# Editing a minibinder against a DUF86 domain-containing protein

The binder covered a largely helical surface on a DUF86 domain-containing protein from Lactobacillales, where a patch of phenylalanine and isoleucine side chains lay within a polar, lysine-rich rim.

Target sequence: MRSQSLETDIAYLKDMVLYLDKAVAVLDKARRYNLPLDDDMVVDSIAMNLGQVGEQLSLGKLSEEVKQKYSDRINWVQIKGFRNFIYHNYSNLNFKIVEGILKESVPKTKESLYSIIRELEGEL

Starting minibinder, 65 residues: SEEERIEEAKELADLMIGYAYEVVDYVEEHPEEIEEKLGVDPEEALEKAYAVLLKLYQLRVKITE

Structure prediction before any mutation:
């Protein structure tokens, strides 16, 4: 028995994609305006957006049913942990690490999220 | 081929990063168990796990360069 609607779960997954895009957009904007990537505002903004991705996994948001069903396709624990990783390693982060996360990990995560969204939309 | 070896290294690094996040999550959720079973300070264990994560991301960057 589902604890909440498929439409609600789809909305949370789409919010995760939105915040991933926002995190990448912060990096792109920083590069366009030649801002230093070790600037606290740049790093904090990226971390805030990555934290919002993980927030959709909080209790009462994306259902445990969806998390369990798709656990072999996406590492939910890793997504939840992005913000905390950045926070804990803040003084040792550099541009190449942040760029690597946003350009290597984010596209893979988005592809998986889209795959899950398409399957859930097909169930409606 | 060299392309295949590079891709295998990326996949291994990504797998290790995933496992490191699982370790972090476990220590955060079960600090008393970690202290009791392993005899370590859970806060110190957590900071070490995050340090390993950083090193794995540094390795991942190096593989893609």

Every structure and effect reported here came from computer prediction, not measurement.

From the binder's first helix, Y21 rested against target Q78, G81, F82 and F85, while D14 and D25 formed salt bridges with target K108 and K80. From its third helix, Y50, L53, L54 and Y57 gathered around target F85, and Q58 and V61 met target I97. Binder R60 and E65 paired with target E104 and K96.

Each variant was made from the working design, the best so far, and compared with it. Edited positions always belong to the binder.

## 1. Positions 17, 18 and 50

The variant with I to F at position 17, G to K at 18 and Y to R at 50 was predicted to bind worse. Y50 had lain against target N84, F85 and H88, with a backbone hydrogen bond to N89. Arginine reached only H88, and its hydrogen bond there probably could not replace the ring's broad contact. Positions 17 and 18 stayed peripheral.

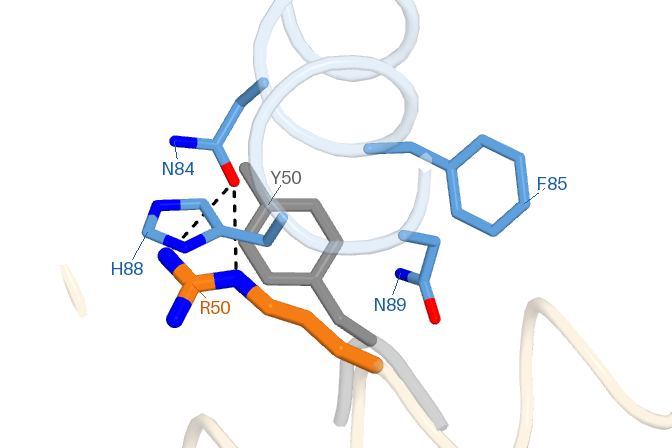
Y to R at position 50 beside target N84, F85, H88 and N89, with the old side chain gray, the new one orange and target residues blue. In every panel, a dashed line is a polar contact in that particular model; the text follows the consensus of the predictions, so the two can differ.

## 2. Positions 14, 47 and 61

D to L at position 14, E to N at 47 and V to D at 61: a far worse predicted binder. No reliable complex emerged. Leucine could not keep the salt bridge to target K108, and aspartate put a charge where valine had met target I97. E47 had only grazed target H88.

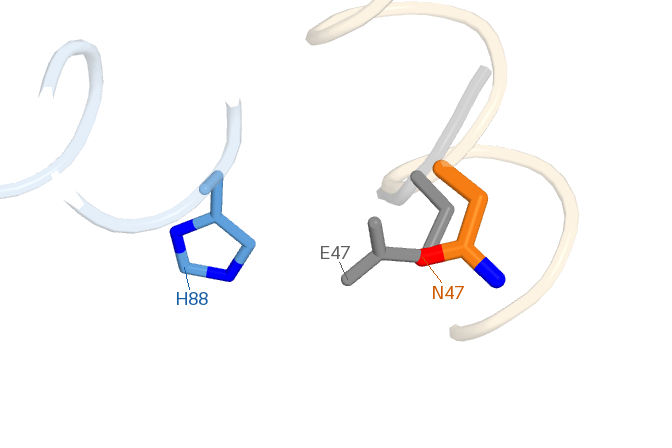
E to N at position 47, overlaid on the earlier pose beside target H88.

## 3. Positions 21, 49 and 53

With Y to F at position 21, A to I at 49 and L to I at 53, the predicted strength of binding grew. F21 and I53 kept their predecessors' partners, including target F85, while position 49 still made no lasting contact. Binder Y57 gained a hydrogen bond to target Q78 and contact with F82, and binder T64 met target E104, although V61 left target I97. A subtle resettling of the helices may explain the gain. This became the working design.

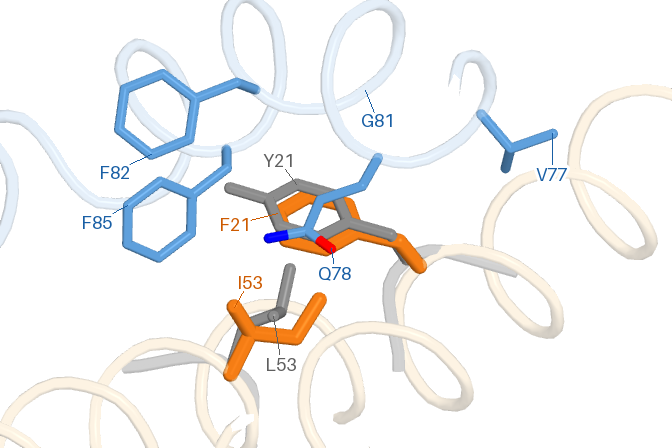
Y to F at position 21 and L to I at 53, with target Q78, G81, F82 and F85.

## 4. Positions 21, 50 and 65

The expected effect of F to L at position 21, Y to H at 50 and E to W at 65 was much weaker binding. The binder could not be placed with confidence. Both rings beside target F85 had given way to smaller side chains, and the charge facing target K96 was gone; any of these could have mattered.

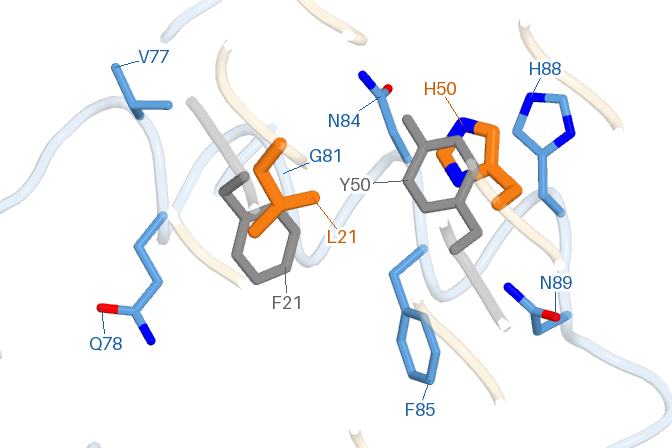
Y to H at position 50 and F to L at 21, with target Q78, F85 and H88.

## 5. Positions 51, 61 and 64

What A to T at position 51, V to L at 61 and T to R at 64 produced was essentially unaltered predicted binding. Leucine extended valine's contact with target G100 to I97 and I101, but arginine lost threonine's contact with target E104, so the effects may have cancelled. Position 51 still only brushed target N89. The edits were not kept.

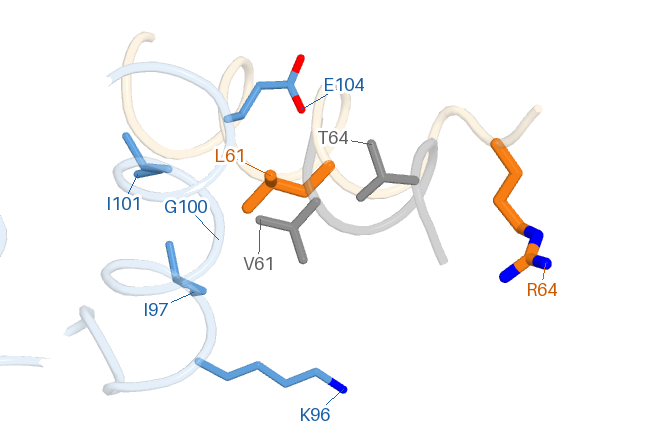
V to L at position 61 and T to R at 64, with target I97, G100, I101 and E104.

## 6. Positions 50, 54 and 60

Modeling suggested that, upon Y to S at position 50, L to R at 54 and R to K at 60, the binder lost much of its affinity. Its placement became uncertain. L54 had nestled among target F85, N89, N92 and I97, probably a poor site for a long, charged side chain, and serine could not span tyrosine's footprint. Lysine preserved the charge that had paired with target E104.

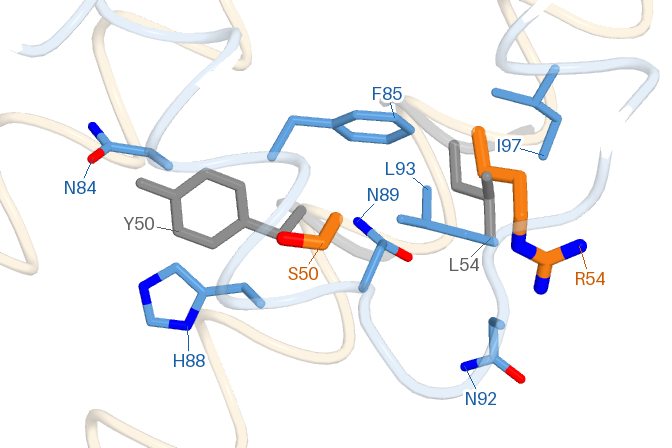
L to R at position 54 and Y to S at 50, with target F85, H88, N89, N92 and I97.

## 7. Positions 21, 60 and 65

The variant with F to N at position 21, R to P at 60 and E to F at 65 was predicted to bind far worse. It yielded no dependable complex. The edits removed a ring from the hydrophobic patch and the charged partners of target E104 and K96. Proline may also have disrupted the third helix.

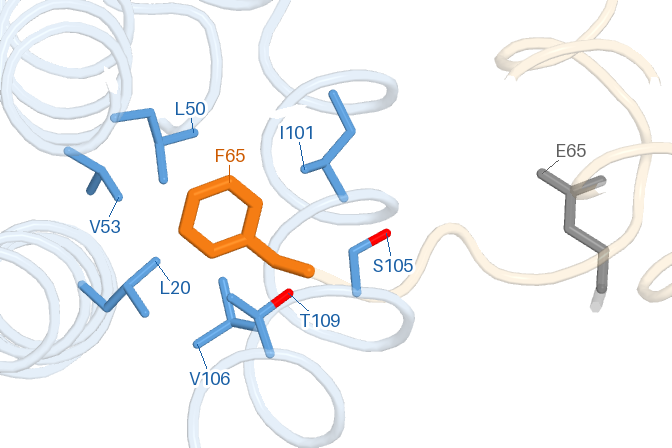
E to F at position 65, overlaid on the earlier pose with target I101, S105, V106 and T109.

## 8. Positions 25, 50 and 65

D to H at position 25, Y to I at 50 and E to K at 65: a far worse binder in the prediction. No convincing arrangement was found. Target K80 and K96 both lost acidic partners, and the new lysine may have repelled K96. Isoleucine also lacked the flat face that tyrosine had offered target F85 and H88.

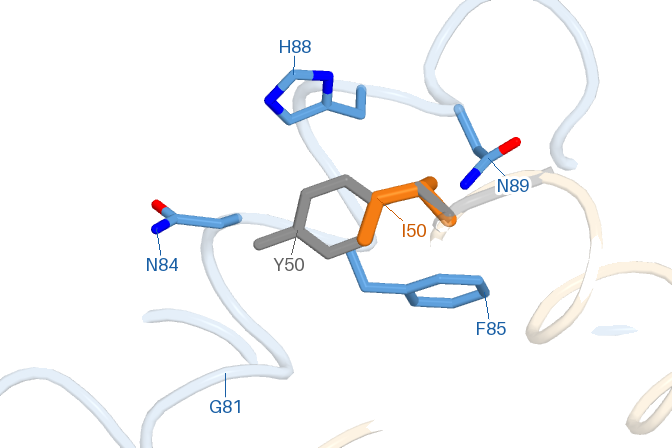
Y to I at position 50, overlaid on the earlier pose beside target N84, F85 and H88.

## 9. Positions 50, 61 and 65

With Y to M at position 50, V to I at 61 and E to Q at 65, the computed strength of binding shrank sharply. The binder sat differently, with M50 against target K29 and L35, I61 against target D44, M48 and Y90, and Q65 unpartnered. Losing the ring and the salt bridge to target K96 plausibly loosened its hold on the original site.

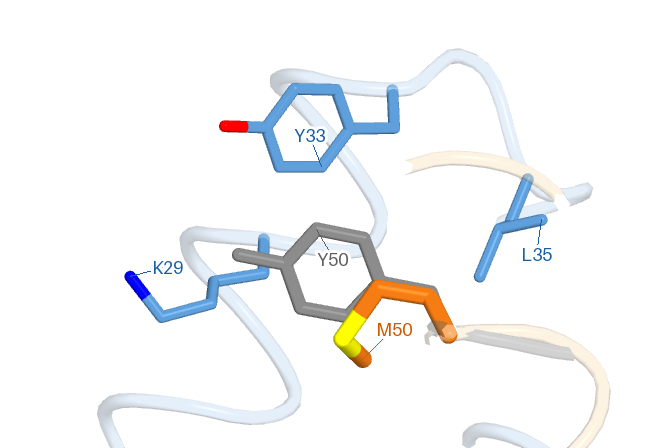
Y to M at position 50 near target K29, Y33 and L35, with the earlier binder overlaid on the variant's pose.

## 10. Positions 22, 24 and 58

The expected effect of E to A at position 22, V to A at 24 and Q to A at 58 was stronger binding. The contacts did not explain it: position 22 largely withdrew from target V77, position 24 stayed off the interface, and position 58 still met target I97. Alanine's preference for helices may have steadied the fold. This became the working design.

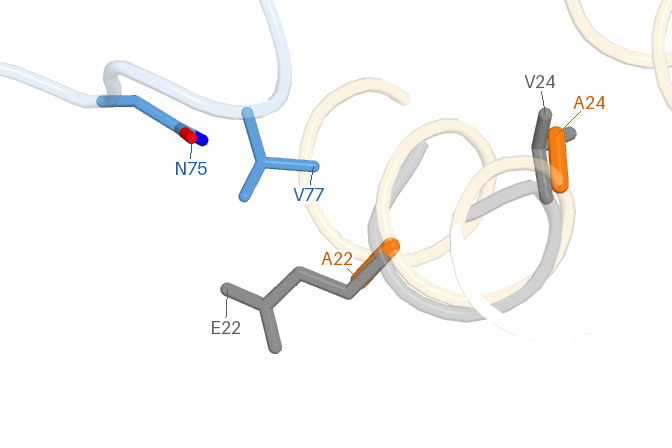
E to A at position 22 and V to A at 24, with target N75 and V77.

## 11. Positions 46, 50 and 60

What L to F at position 46, Y to F at 50 and R to Q at 60 produced was weaker predicted binding. F50 kept tyrosine's contacts, and F46 met target H88 more fully than leucine had. However, Q60 touched target E104 without a salt bridge, and binder E28 lost its hydrogen bond to target N84. These polar losses may have outweighed the added packing.

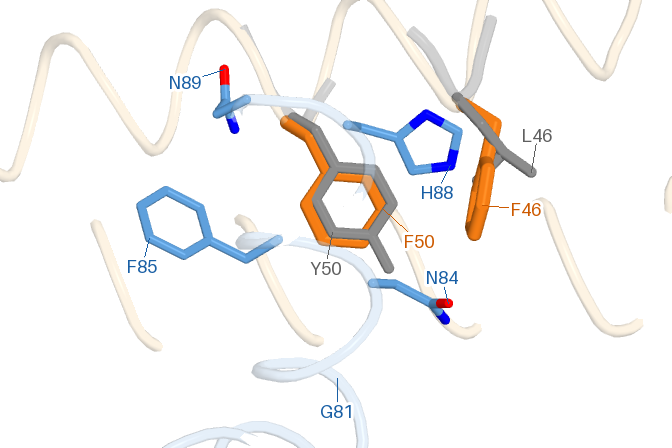
Y to F at position 50 and L to F at 46, with target N84, F85 and H88.

## 12. Positions 17, 29 and 50

Modeling suggested that, upon I to S at position 17, E to L at 29 and Y to W at 50, affinity fell steeply. The binder had no well-defined placement. Tryptophan may have been too bulky for tyrosine's site, and leucine could not keep the salt bridge from E29 to target K80. I17 had only skimmed target Q78.

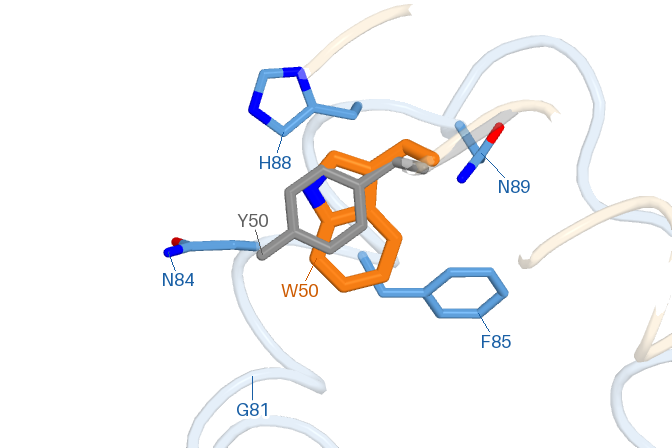
Y to W at position 50, overlaid on the earlier pose beside target F85, H88 and N89.

## 13. Positions 50, 60 and 61

The variant with Y to E at position 50, R to K at 60 and V to I at 61 was predicted to bind far worse. E50 hydrogen-bonded to target H88 and N89 but left N84. K60 lost the salt bridge to target E104 despite keeping its charge. Although I61 gained target I97, binder L54 lost both that residue and N89. New hydrogen bonds apparently could not offset these losses.

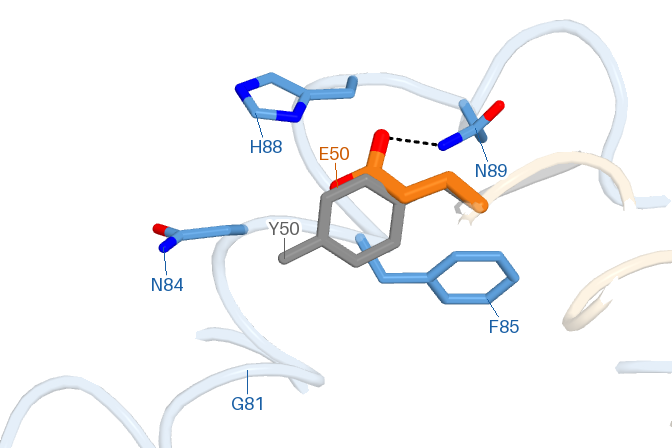
Y to E at position 50, with target N84, F85, H88 and N89.

## 14. Positions 10, 21 and 64

K to E at position 10, F to Y at 21 and T to S at 64: no appreciable change in predicted binding. Either ring at 21 covered the same target residues, suggesting that the hydroxyl mattered little, although binder Y57 lost its hydrogen bond to target Q78. Positions 10 and 64 made little or no contact before or after. The working design stayed as it was.

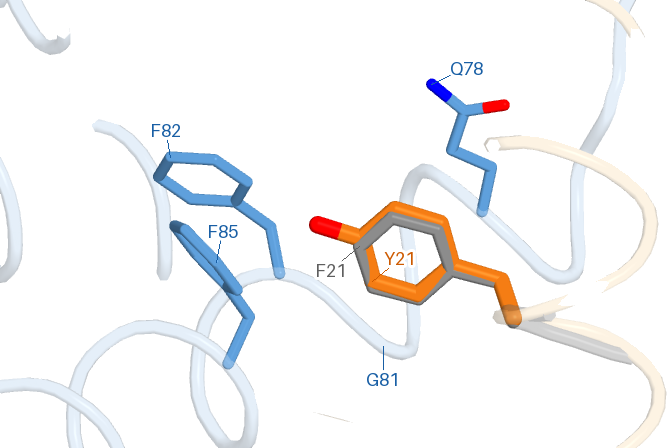
F to Y at position 21, with target Q78, G81, F82 and F85.

## 15. Positions 14, 46 and 65

With D to P at position 14, L to N at 46 and E to R at 65, the computed strength of binding shrank greatly. No trustworthy complex resulted. D14 and L46 had been only glancing partners of target K108 and H88, so likelier causes were proline distorting the first helix and arginine repelling target K96.

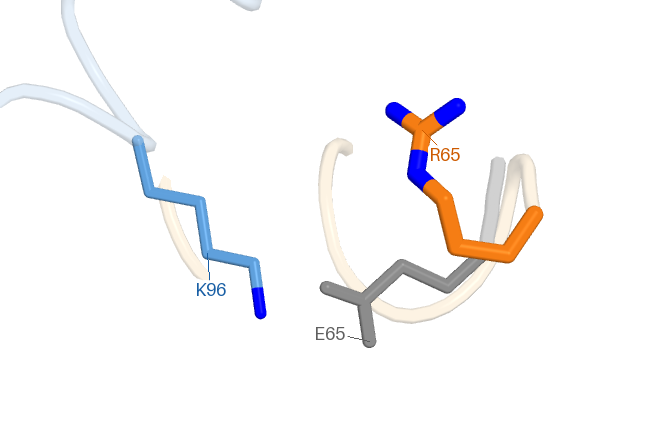
E to R at position 65, overlaid on the earlier pose beside target K96.

## 16. Positions 25, 51 and 57

The expected effect of D to E at position 25, A to L at 51 and Y to D at 57 was much weaker binding. The binder's position was unresolved. Y57 had covered target F82, F85 and I101, a hydrophobic surface probably ill suited to aspartate. Leucine might also have crowded target N89, whereas E25 preserved the charge facing target K80.

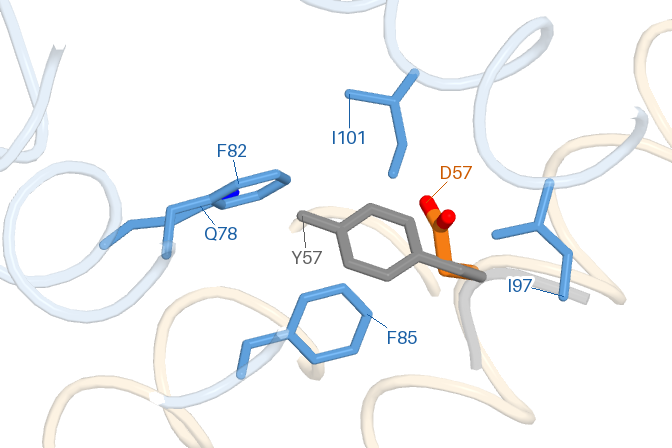
Y to D at position 57, overlaid on the earlier pose with target Q78, F82, F85 and I101.

## The final design and the target's preferences

Variant 10 was the best overall and was predicted to bind far better than the start. It carried Y to F at position 21, A to I at 49 and L to I at 53, together with alanines at 22, 24 and 58.

Final sequence: SEEERIEEAKELADLMIGYAFAVADYVEEHPEEIEEKLGVDPEEALEKIYAVILKLYALRVKITE

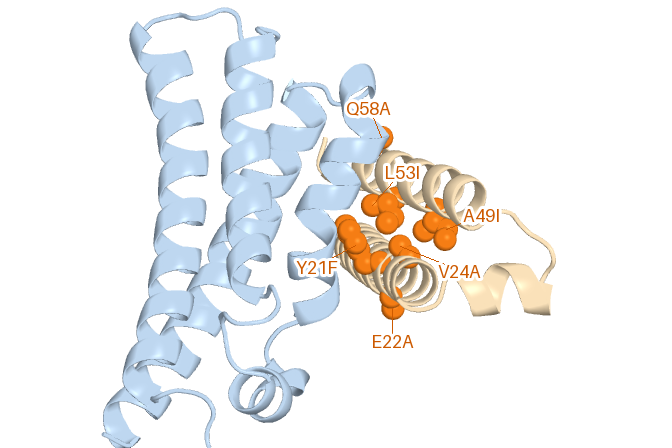
The final complex, with the target pale blue, the binder pale orange and side chains that differ from the start as orange spheres.

The predictions favored a hydrophobic cluster around target F85: phenylalanine or tyrosine at binder position 21, tyrosines at 50 and 57, and aliphatic side chains at 53 and 54. Around it, they favored complementary charges, with acids at binder 25 and 29 for target K80, an acid at 65 for target K96, and arginine at 60 for target E104. Binder E28 and E47 added hydrogen bonds to target N84 and H88, and alanine sufficed at 22, 24 and 58.

The predictions disfavored charges within the hydrophobic cluster, prolines in the helices and the removal or reversal of rim charges. Every variant that replaced binder Y50, R60 or E65 fared worse, although edits always came in groups, so no single residue's contribution was isolated. The favored course was to preserve the central rings and their flanking salt bridges while making modest, helix-compatible edits around them.